# A minibinder for a viral thymidine kinase

The target is a thymidine kinase from a viral metagenome.

Target sequence: MQSHNIYSGITLIYGPMFSGKTTKLIEIYREIQGTHKKCIAINYELDTRYGKNKIISHDGLAIDCYSIKNLDDFIKNNATKELIANADYIFINEAQFFDSLYTSVLYLNETLGKNVVLCGLDLDYKRDKFGTMMELLSKATNVYKMTGKCAKCSGASCYSHRSVNSHFQILIGTAEYIPLCETCYIKENNI

Starting binder: MTREQREFAKDMIELLVGALEAYKEDGIPEARARELSIELAIKYGFDREEAEEVYEKAKAKFDAQ

Predicted complex (target, then binder):
Amino acid sequence: MQSHNIYSGITLIYGPMFSGKTTKLIEIYREIQGTHKKCIAINYELDTRYGKNKIISHDGLAIDCYSIKNLDDFIKNNATKELIANADYIFINEAQFFDSLYTSVLYLNETLGKNVVLCGLDLDYKRDKFGTMMELLSKATNVYKMTGKCAKCSGASCYSHRSVNSHFQILIGTAEYIPLCETCYIKENNI
Amino acid sequence: MTREQREFAKDMIELLVGALEAYKEDGIPEARARELSIELAIKYGFDREEAEEVYEKAKAKFDAQ
Repeated sequence: MQSHNIYSGITLIYGPMFSGKTTKLIEIYREIQGTHKKCIAINYELDTRYGKNKIISHDGLAIDCYSIKNLDDFIKNNATKELIANADYIFINEAQFFDSLYTSVLYLNETLGKNVVLCGLDLDYKRDKFGTMMELLSKATNVYKMTGKCAKCSGASCYSHRSVNSHFQILIGTAEYIPLCETCYIKENNI
Repeated sequence: MTREQREFAKDMIELLVGALEAYKEDGIPEARARELSIELAIKYGFDREEAEEVYEKAKAKFDAQ
């Protein structure tokens, strides 16, 4: 029996550090693996000599992965062509670090017909757009905005609070979003 | 430094404490672990001076536990 699931196409998972992005990625990986689809996982590794070839969430979930620095090289390498061709799903952790992310994800999905699930940060420390990860929003079939710790009470967060009125372009360049739990969000927005 | 940058820096410090624990577990020399930690912070958008500051705070926290 062929199983159908909602992770077909491009699934984008984003949010702040410690928001459960990696946990969500691993949970999806395990769900798909349970349907006997062939899955591979990719992790960004600053120095591959010291990588453990595992994606590990903060709560201890783990999956095996390929620890790499360059996504395009990995996808198009003659040594990995059969691995990529045989995979149904490609999982990418720390996606914001890959320079060729946008073009590589589109190549995997549109040219090679792969389902892609990726997670990472939307903004860097300077609040600038982190690579091309958010440019994938228009191509994604599934989008998960993960929450982090509430900025007001240190509780769990599930909302983004806009602290200033701004145009869309201003949000890209000088984003003033902060994560708030539902209680703090309601209080700050007078709901 | 904006409020958002301060919160990001706190998260970065916690990330680097975890990285230092992993580097120690893997037997990576302290000097190399420092280099890797600073390079990682730079990848997250810190300039070198800022990256060195968050590293020193992470190292101090790591050593204190």

All structures and binding effects described here were inferred by computation, not observed in experiments.

## Near the target's Asp47 to Lys52

The first variant, p.Ala22Met, was much less likely to bind than the starting design, by the model. Binder Ala22, in helix 1, had made no steady contact with the target, and with methionine there the binder had no reliable predicted placement. The contacts did not explain why. The starting design remained the reference, the best design so far.

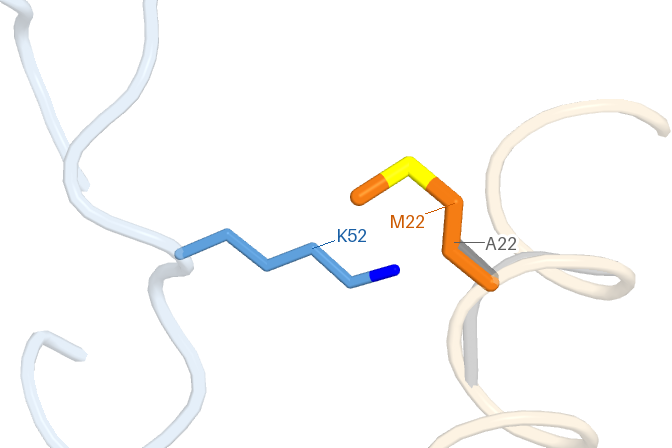
The p.Ala22Met variant is overlaid on the reference pose near target Lys52, with the old side chain gray, the new one orange and target residues blue. These views use one predicted model apiece and draw its polar contacts as dashes; a bond that most other predictions lack is treated as absent in the text.

With p.Arg32Glu, the model made binding more likely. In helix 2, binder Arg32 had formed a salt bridge with target Asp47 while sitting near the similarly charged Arg49. Glutamate reversed this arrangement, pairing with Arg49 and lying close to Asp47. It also hydrogen-bonded to and packed against target Tyr50, which plausibly tipped the balance. This variant became the reference.

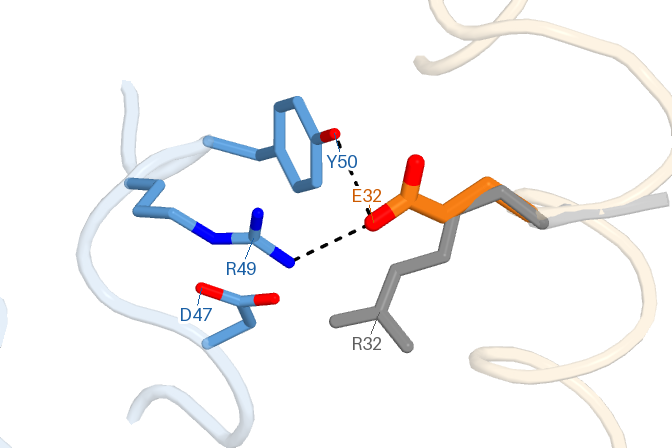
The p.Arg32Glu edit is shown with target Asp47, Arg49 and Tyr50.

## Helix 2 and the loop after it

The pair p.Lys10Ala+p.Lys43Leu raised the predicted likelihood of binding, and both edits were carried forward. Binder position 10 had no steady target contact before or after. In helix 2, Lys43 had rested on target Phe97, whereas leucine also reached target Tyr44 and Leu46. Elsewhere, binder Gln5 gained contact with target Arg127. An uncharged, branched side chain seemed to suit this hydrophobic patch, although the two edits were not tested separately.

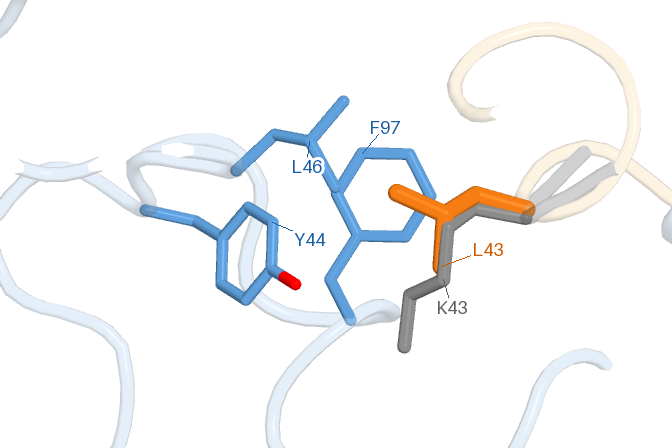
The p.Lys43Leu edit is shown with target Tyr44, Leu46 and Phe97.

By the model, p.Glu32Gln+p.Leu43Gln+p.Gly45Arg+p.Glu50Arg was far less likely to bind, and it was dropped. No dependable complex emerged. The edits removed the charge that paired with target Arg49 and put a polar group in the hydrophobic patch. They also replaced the loop glycine whose backbone hydrogen-bonded to target Lys126, and reversed a helix 3 charge that grazed target Tyr125. Any of these could have contributed.

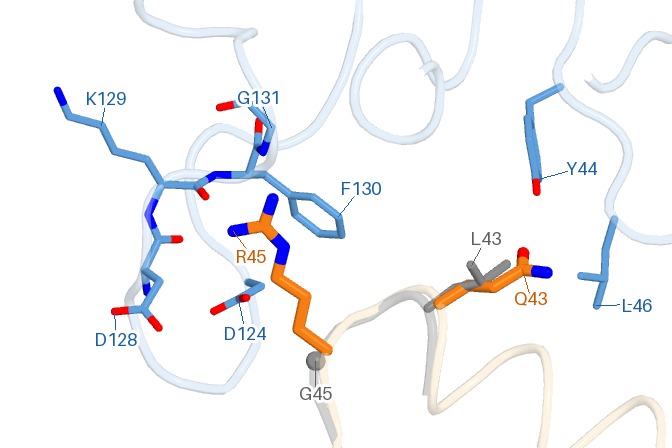
The p.Leu43Gln and p.Gly45Arg edits are overlaid on the reference pose near target Tyr44, Leu46 and Asp128 to Gly131.

The single edit p.Phe46Tyr left the binder less likely to bind, by the model, and was not kept. This loop residue packed against target Tyr125 with either ring. The added hydroxyl may have been awkward to accommodate, but the contacts showed no clear cause.

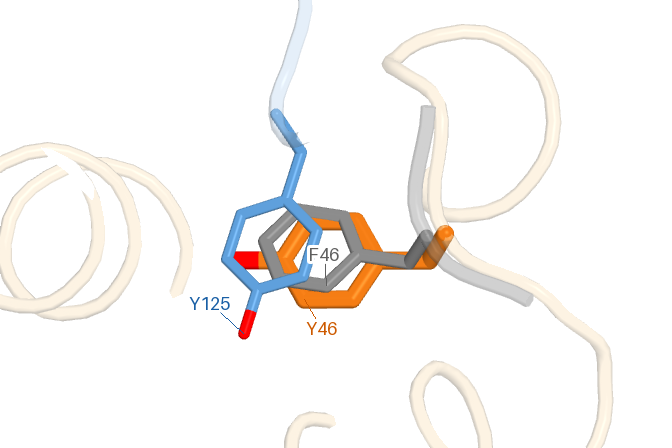
The p.Phe46Tyr edit is shown with target Tyr125.

## Around the target's Met17 and Phe18

Binding also became less likely in the model with p.Leu15Tyr. Binder Leu15, in helix 1, had lain against target Phe18, and tyrosine touched both Met17 and Phe18. Meanwhile, binder Gln5 lost its contact with target Arg127. The larger ring may have nudged the helix, gaining locally at a cost elsewhere. Leucine stayed.

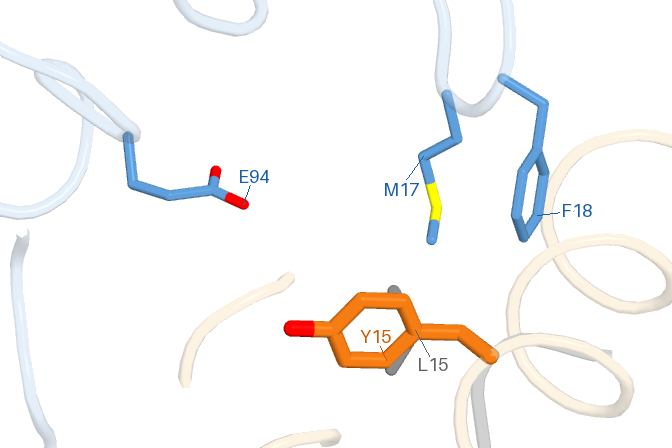
The p.Leu15Tyr edit is shown with target Met17, Phe18 and Glu94.

The variant p.Met12Val+p.Glu25Ala was about as likely to bind as the reference, by the model, and did not replace it. In helix 1, binder Val12 packed on target Met17, which Met12 had only brushed, while position 25 still made no steady contact. Binder Met1 picked up target Tyr125, but Phe8 lost target Met17 and Leu15 lost target Phe18. The gains and losses appeared to cancel.

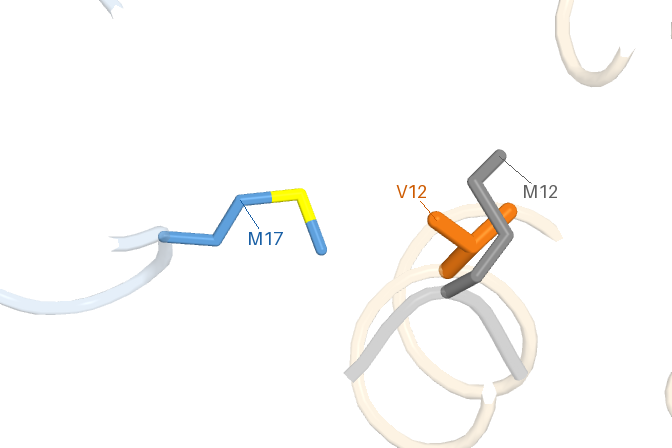
The p.Met12Val edit is shown with target Met17.

For p.Asp11Phe+p.Phe46Trp, the modelled chance of binding fell sharply, and neither edit was retained. Binder Asp11 had packed against target Met17 and Phe18, and Phe46 against target Tyr125. With both enlarged, the binder found no convincing placement. Crowding was a possible cause, but it could not be assigned to either site.

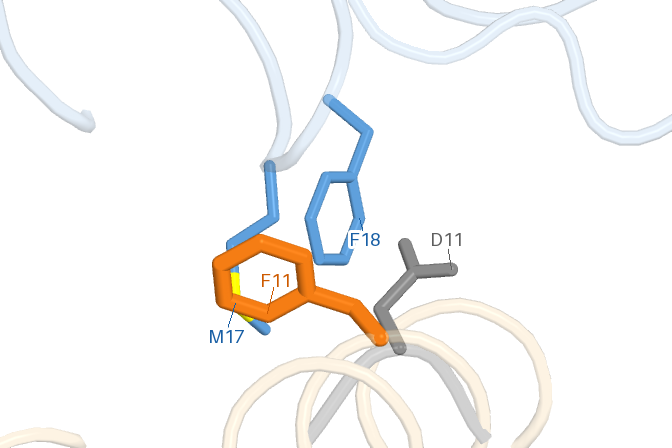
The p.Asp11Phe edit is overlaid on the reference pose with target Met17 and Phe18.

## Between the target's Phe97 and Tyr125

The model judged p.Tyr44Asn much less likely to bind. Binder Tyr44, in helix 2, had packed against target Met17, Phe97 and Leu121, while its backbone hydrogen-bonded to that of target Tyr125. The asparagine variant had no reliable pose and was discarded. A small polar side chain probably could not fill this hydrophobic site, even though it offered the same backbone groups.

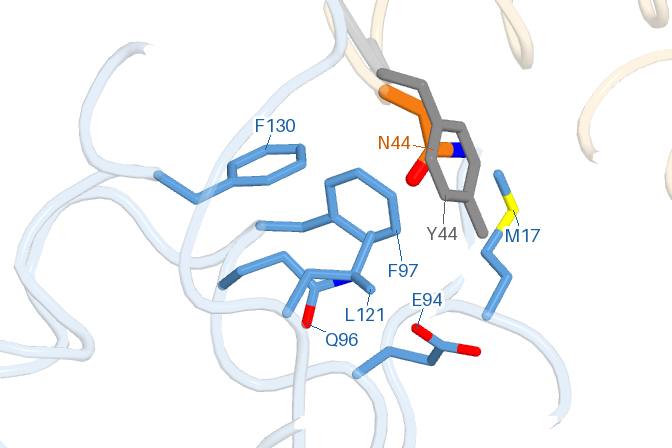
The p.Tyr44Asn variant is overlaid on the reference pose near target Met17, Phe97, Leu121 and Phe130.

With p.Phe8Ala, predicted binding was likewise far less likely, and the reference stood. From helix 1, binder Phe8 had spanned target Met17, Leu121, Asp124 and Tyr125. Cutting the ring back to a methyl group left the binder without a well-defined position, suggesting that Phe8 served as an anchor.

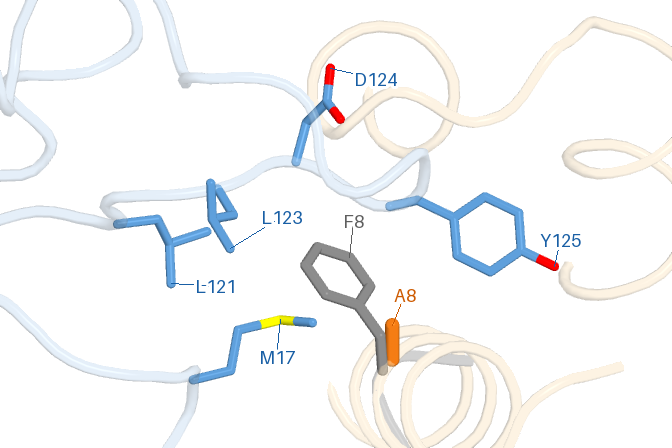
The p.Phe8Ala variant is overlaid on the reference pose near target Met17, Leu121, Asp124 and Tyr125.

## The surface facing the target's Tyr44 to Lys52

The combination p.Met12Ala+p.Glu32Arg+p.Leu43Lys+p.Glu52Lys was much less likely to bind, by the model, and was set aside without a credible pose. It undid the binder's Glu32 pairing with target Arg49 and returned a charge to the patch around target Phe97. Binder Met12 had only grazed target Met17, and Glu52 in helix 3 had no steady contact. Since the starting design had docked with Arg32 and Lys43, those reversions were probably not the whole explanation.

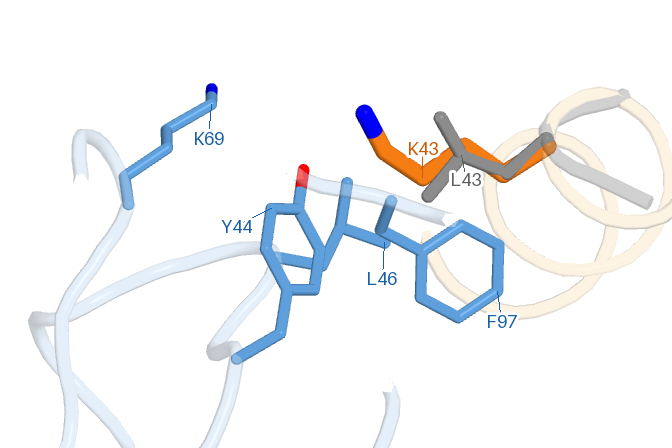
The p.Leu43Lys edit is overlaid on the reference pose with target Tyr44, Leu46, Lys69 and Phe97.

The variant p.Ala19Lys+p.Ala22Met+p.Pro29Ser+p.Leu40Trp was more likely to bind, by the model, and became the reference with all its edits. Binder Leu40, in helix 2, had scarcely reached target Leu46, but tryptophan spread across target Tyr44, Glu45, Leu46 and Phe97. Binder Met22 now packed on target Lys52, while positions 19 and 29 remained without steady contacts. Binder Gln5 lost its packing on target Arg127, as did Leu15 on target Phe18.

The broad indole ring was a plausible source of the gain, though no variant isolated it. Met22 had fared badly alone in the starting design, so its effect apparently depended on the surrounding sequence.

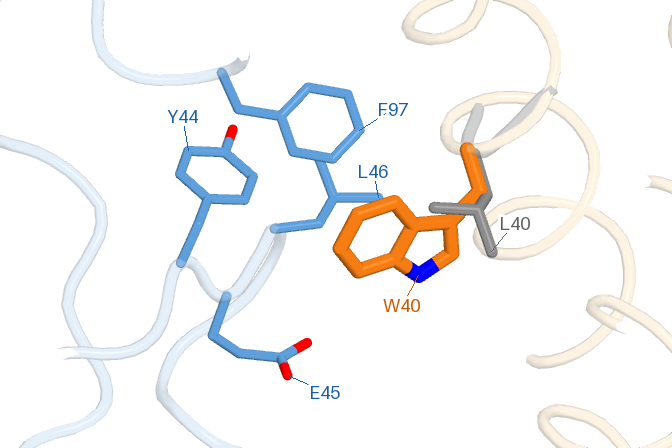
The p.Leu40Trp edit is shown with target Tyr44, Glu45, Leu46 and Phe97.

Next, p.Met1Pro+p.Met12Val+p.Leu15Tyr+p.Trp40Leu made binding far less likely in the model and was not adopted. No trustworthy complex was predicted. Binder Met1, Met12 and Leu15 had touched the target only lightly, whereas Trp40 had covered the patch around target Leu46 and Phe97. Losing that ring may have mattered, but Tyr15 had already been unfavorable by itself.

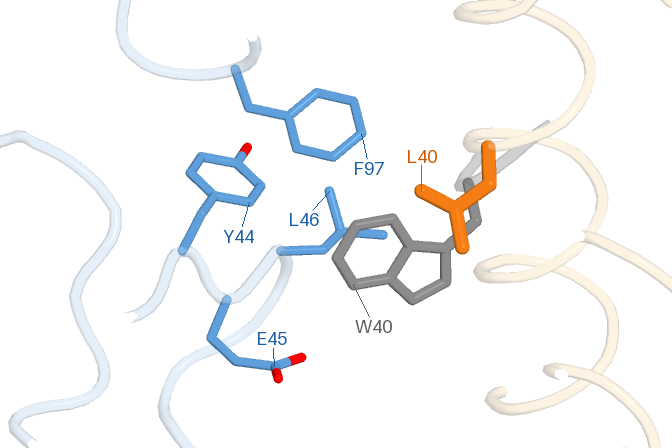
The p.Trp40Leu edit is overlaid on the reference pose with target Tyr44, Glu45, Leu46 and Phe97.

## Along the target's Met17 and Leu121 to Arg127

The modelled likelihood of binding dropped steeply with p.Glu4Lys+p.Phe8Glu+p.Asp11Asn+p.Glu32Asp, so the reference was unchanged. The variant had no settled pose. On the binder, Lys4 brought a positive charge to the position facing target Arg127, and Glu8 put an acid where a ring had packed beside target Asp124. Asn11 neutralized the residue next to target Met17 and Phe18, and Asp32 shortened the reach toward target Arg49 and Tyr50. Given the alanine result, losing Phe8 may have been enough.

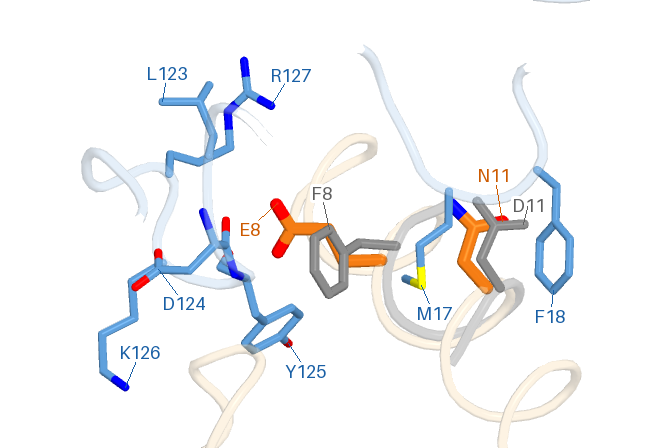
The p.Phe8Glu and p.Asp11Asn edits are overlaid on the reference pose near target Met17, Phe18, Asp124 and Tyr125.

By the model, p.Glu4Tyr+p.Asp11Trp was neither clearly more nor less likely to bind, and it was not carried forward. Binder Tyr4 kept the contact with target Arg127, added Tyr125 and hydrogen-bonded to the Asp124 backbone. Binder Trp11 extended from target Met17 and Phe18 to Leu121.

In exchange, binder Gln5 lost its hydrogen bond to the target Tyr125 backbone, Phe8 lost target Leu121, and Glu14 lost target Phe18. The new rings seemed to redistribute the packing without improving it. Because position 11 accepted a large ring here, size at that site alone was unlikely to explain the earlier Phe11 and Trp46 result.

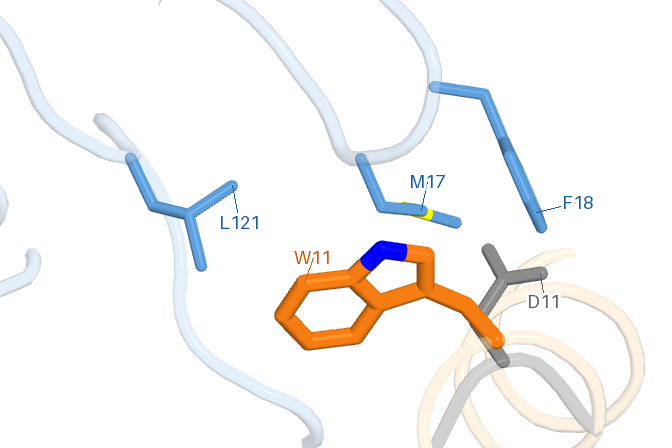
The p.Asp11Trp edit is shown with target Met17, Phe18 and Leu121.

The pair p.Asp26Leu+p.Tyr44Arg was far less likely to bind, by the model, and was dropped. Leucine removed the helix 1 salt bridge from binder Asp26 to target Lys52, while arginine put a charge where the binder's ring had met target Met17, Phe97 and Leu121. The lack of a reliable pose echoed the Asn44 variant, leaving the value of the salt bridge unresolved.

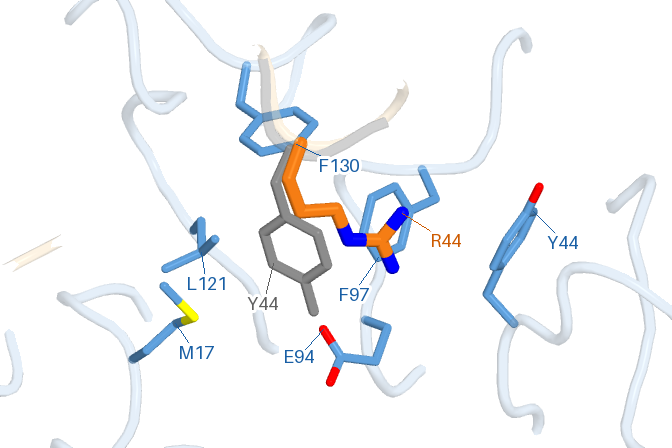
The p.Tyr44Arg edit is overlaid on the reference pose near target Met17, Glu94, Phe97 and Leu121.

With p.Glu4Asn+p.Tyr44Phe, the model found binding less likely, and the reference held. Binder Asn4 still packed on target Arg127, and Phe44 preserved the tyrosine's packing and backbone hydrogen bond. Binder Gln5, however, lost its bond to the target Tyr125 backbone. The cost could have come from removing either the charge or the hydroxyl. Still, the retained pose supported an aromatic ring at binder position 44.

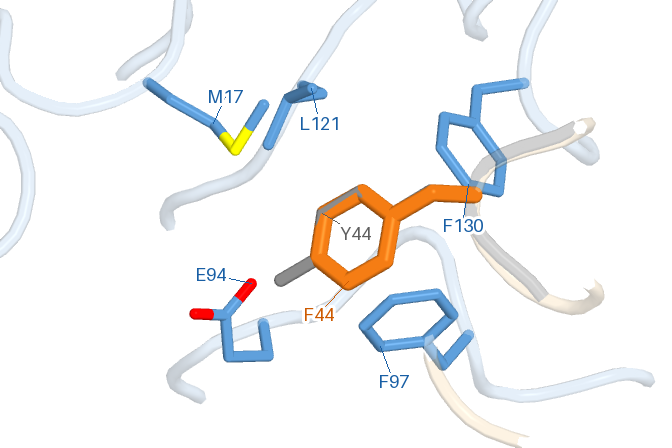
The p.Tyr44Phe edit is shown with target Met17, Glu94, Phe97, Leu121 and Phe130.

The variant p.Phe8Ile+p.Leu36Ala was much less likely to bind, by the model, and was not kept. Binder Ile8 held on to target Tyr125 but lost Met17, Leu121 and Asp124. In helix 2, Ala36 gave up leucine's contact with target Tyr50 and merely brushed Leu46. Binder Glu32 no longer packed on target Tyr50 or lay near Asp47, and Gln5 lost its hydrogen bond to target Tyr125. Both replacements were hydrophobic, suggesting that size and shape also mattered, although their effects could not be separated.

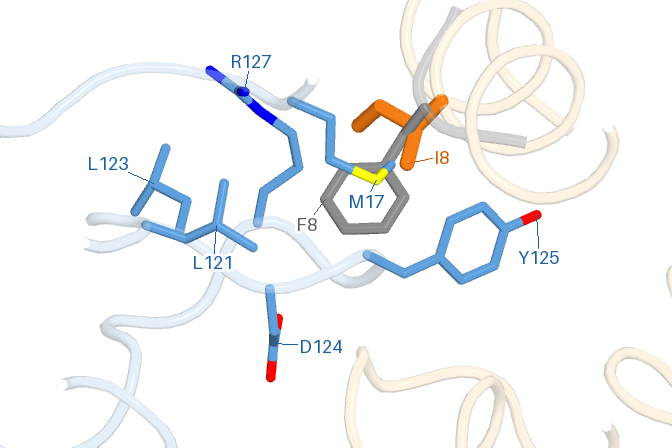
The p.Phe8Ile edit is shown with target Met17, Leu121, Asp124 and Tyr125.

## The whole interface

The best design overall carried p.Lys10Ala+p.Ala19Lys+p.Ala22Met+p.Pro29Ser+p.Arg32Glu+p.Leu40Trp+p.Lys43Leu. By the model, it was far more likely to bind than the starting design, and its interface was predicted with confidence.

Final binder: MTREQREFAADMIELLVGKLEMYKEDGISEAEARELSIEWAILYGFDREEAEEVYEKAKAKFDAQ

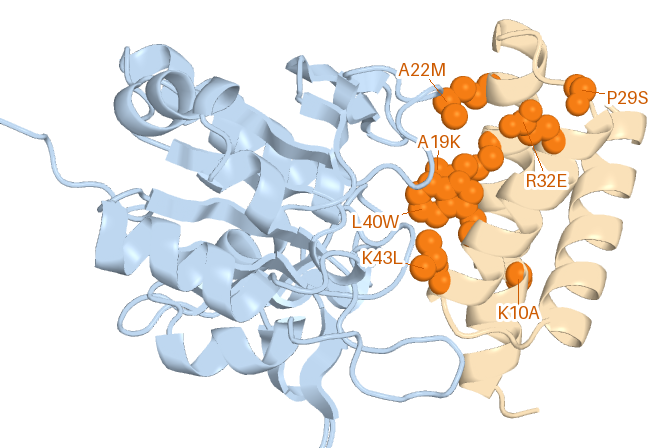
The final complex is shown with the target pale blue, the binder pale orange and side chains that differ from the start as orange spheres.

The predictions favored aromatic anchors at binder positions 8 and 44: phenylalanine against target Met17, Leu121, Asp124 and Tyr125, and tyrosine against target Met17, Phe97 and Leu121. Beside them, binder Phe46 was preferred to tyrosine on target Tyr125. Hydrogen bonds from binder Gln5, Tyr44 and Gly45 met the target at Tyr125 and Lys126.

The patch formed by target Tyr44, Leu46 and Phe97 appeared to prefer hydrophobic cover, supplied by binder Trp40 and Leu43, though each arrived with other edits. The clearest single gain was glutamate at binder position 32, facing target Arg49 and Tyr50. Nearby, binder Leu36 packed on target Tyr50, and Asp26 paired with target Lys52.

The predictions argued against small or charged replacements for either anchor, and against polar residues at binder position 43, though that evidence came from combined edits. Extra bulk near target Met17 and Phe18 brought no predicted benefit, since new contacts there came with losses elsewhere along helix 1.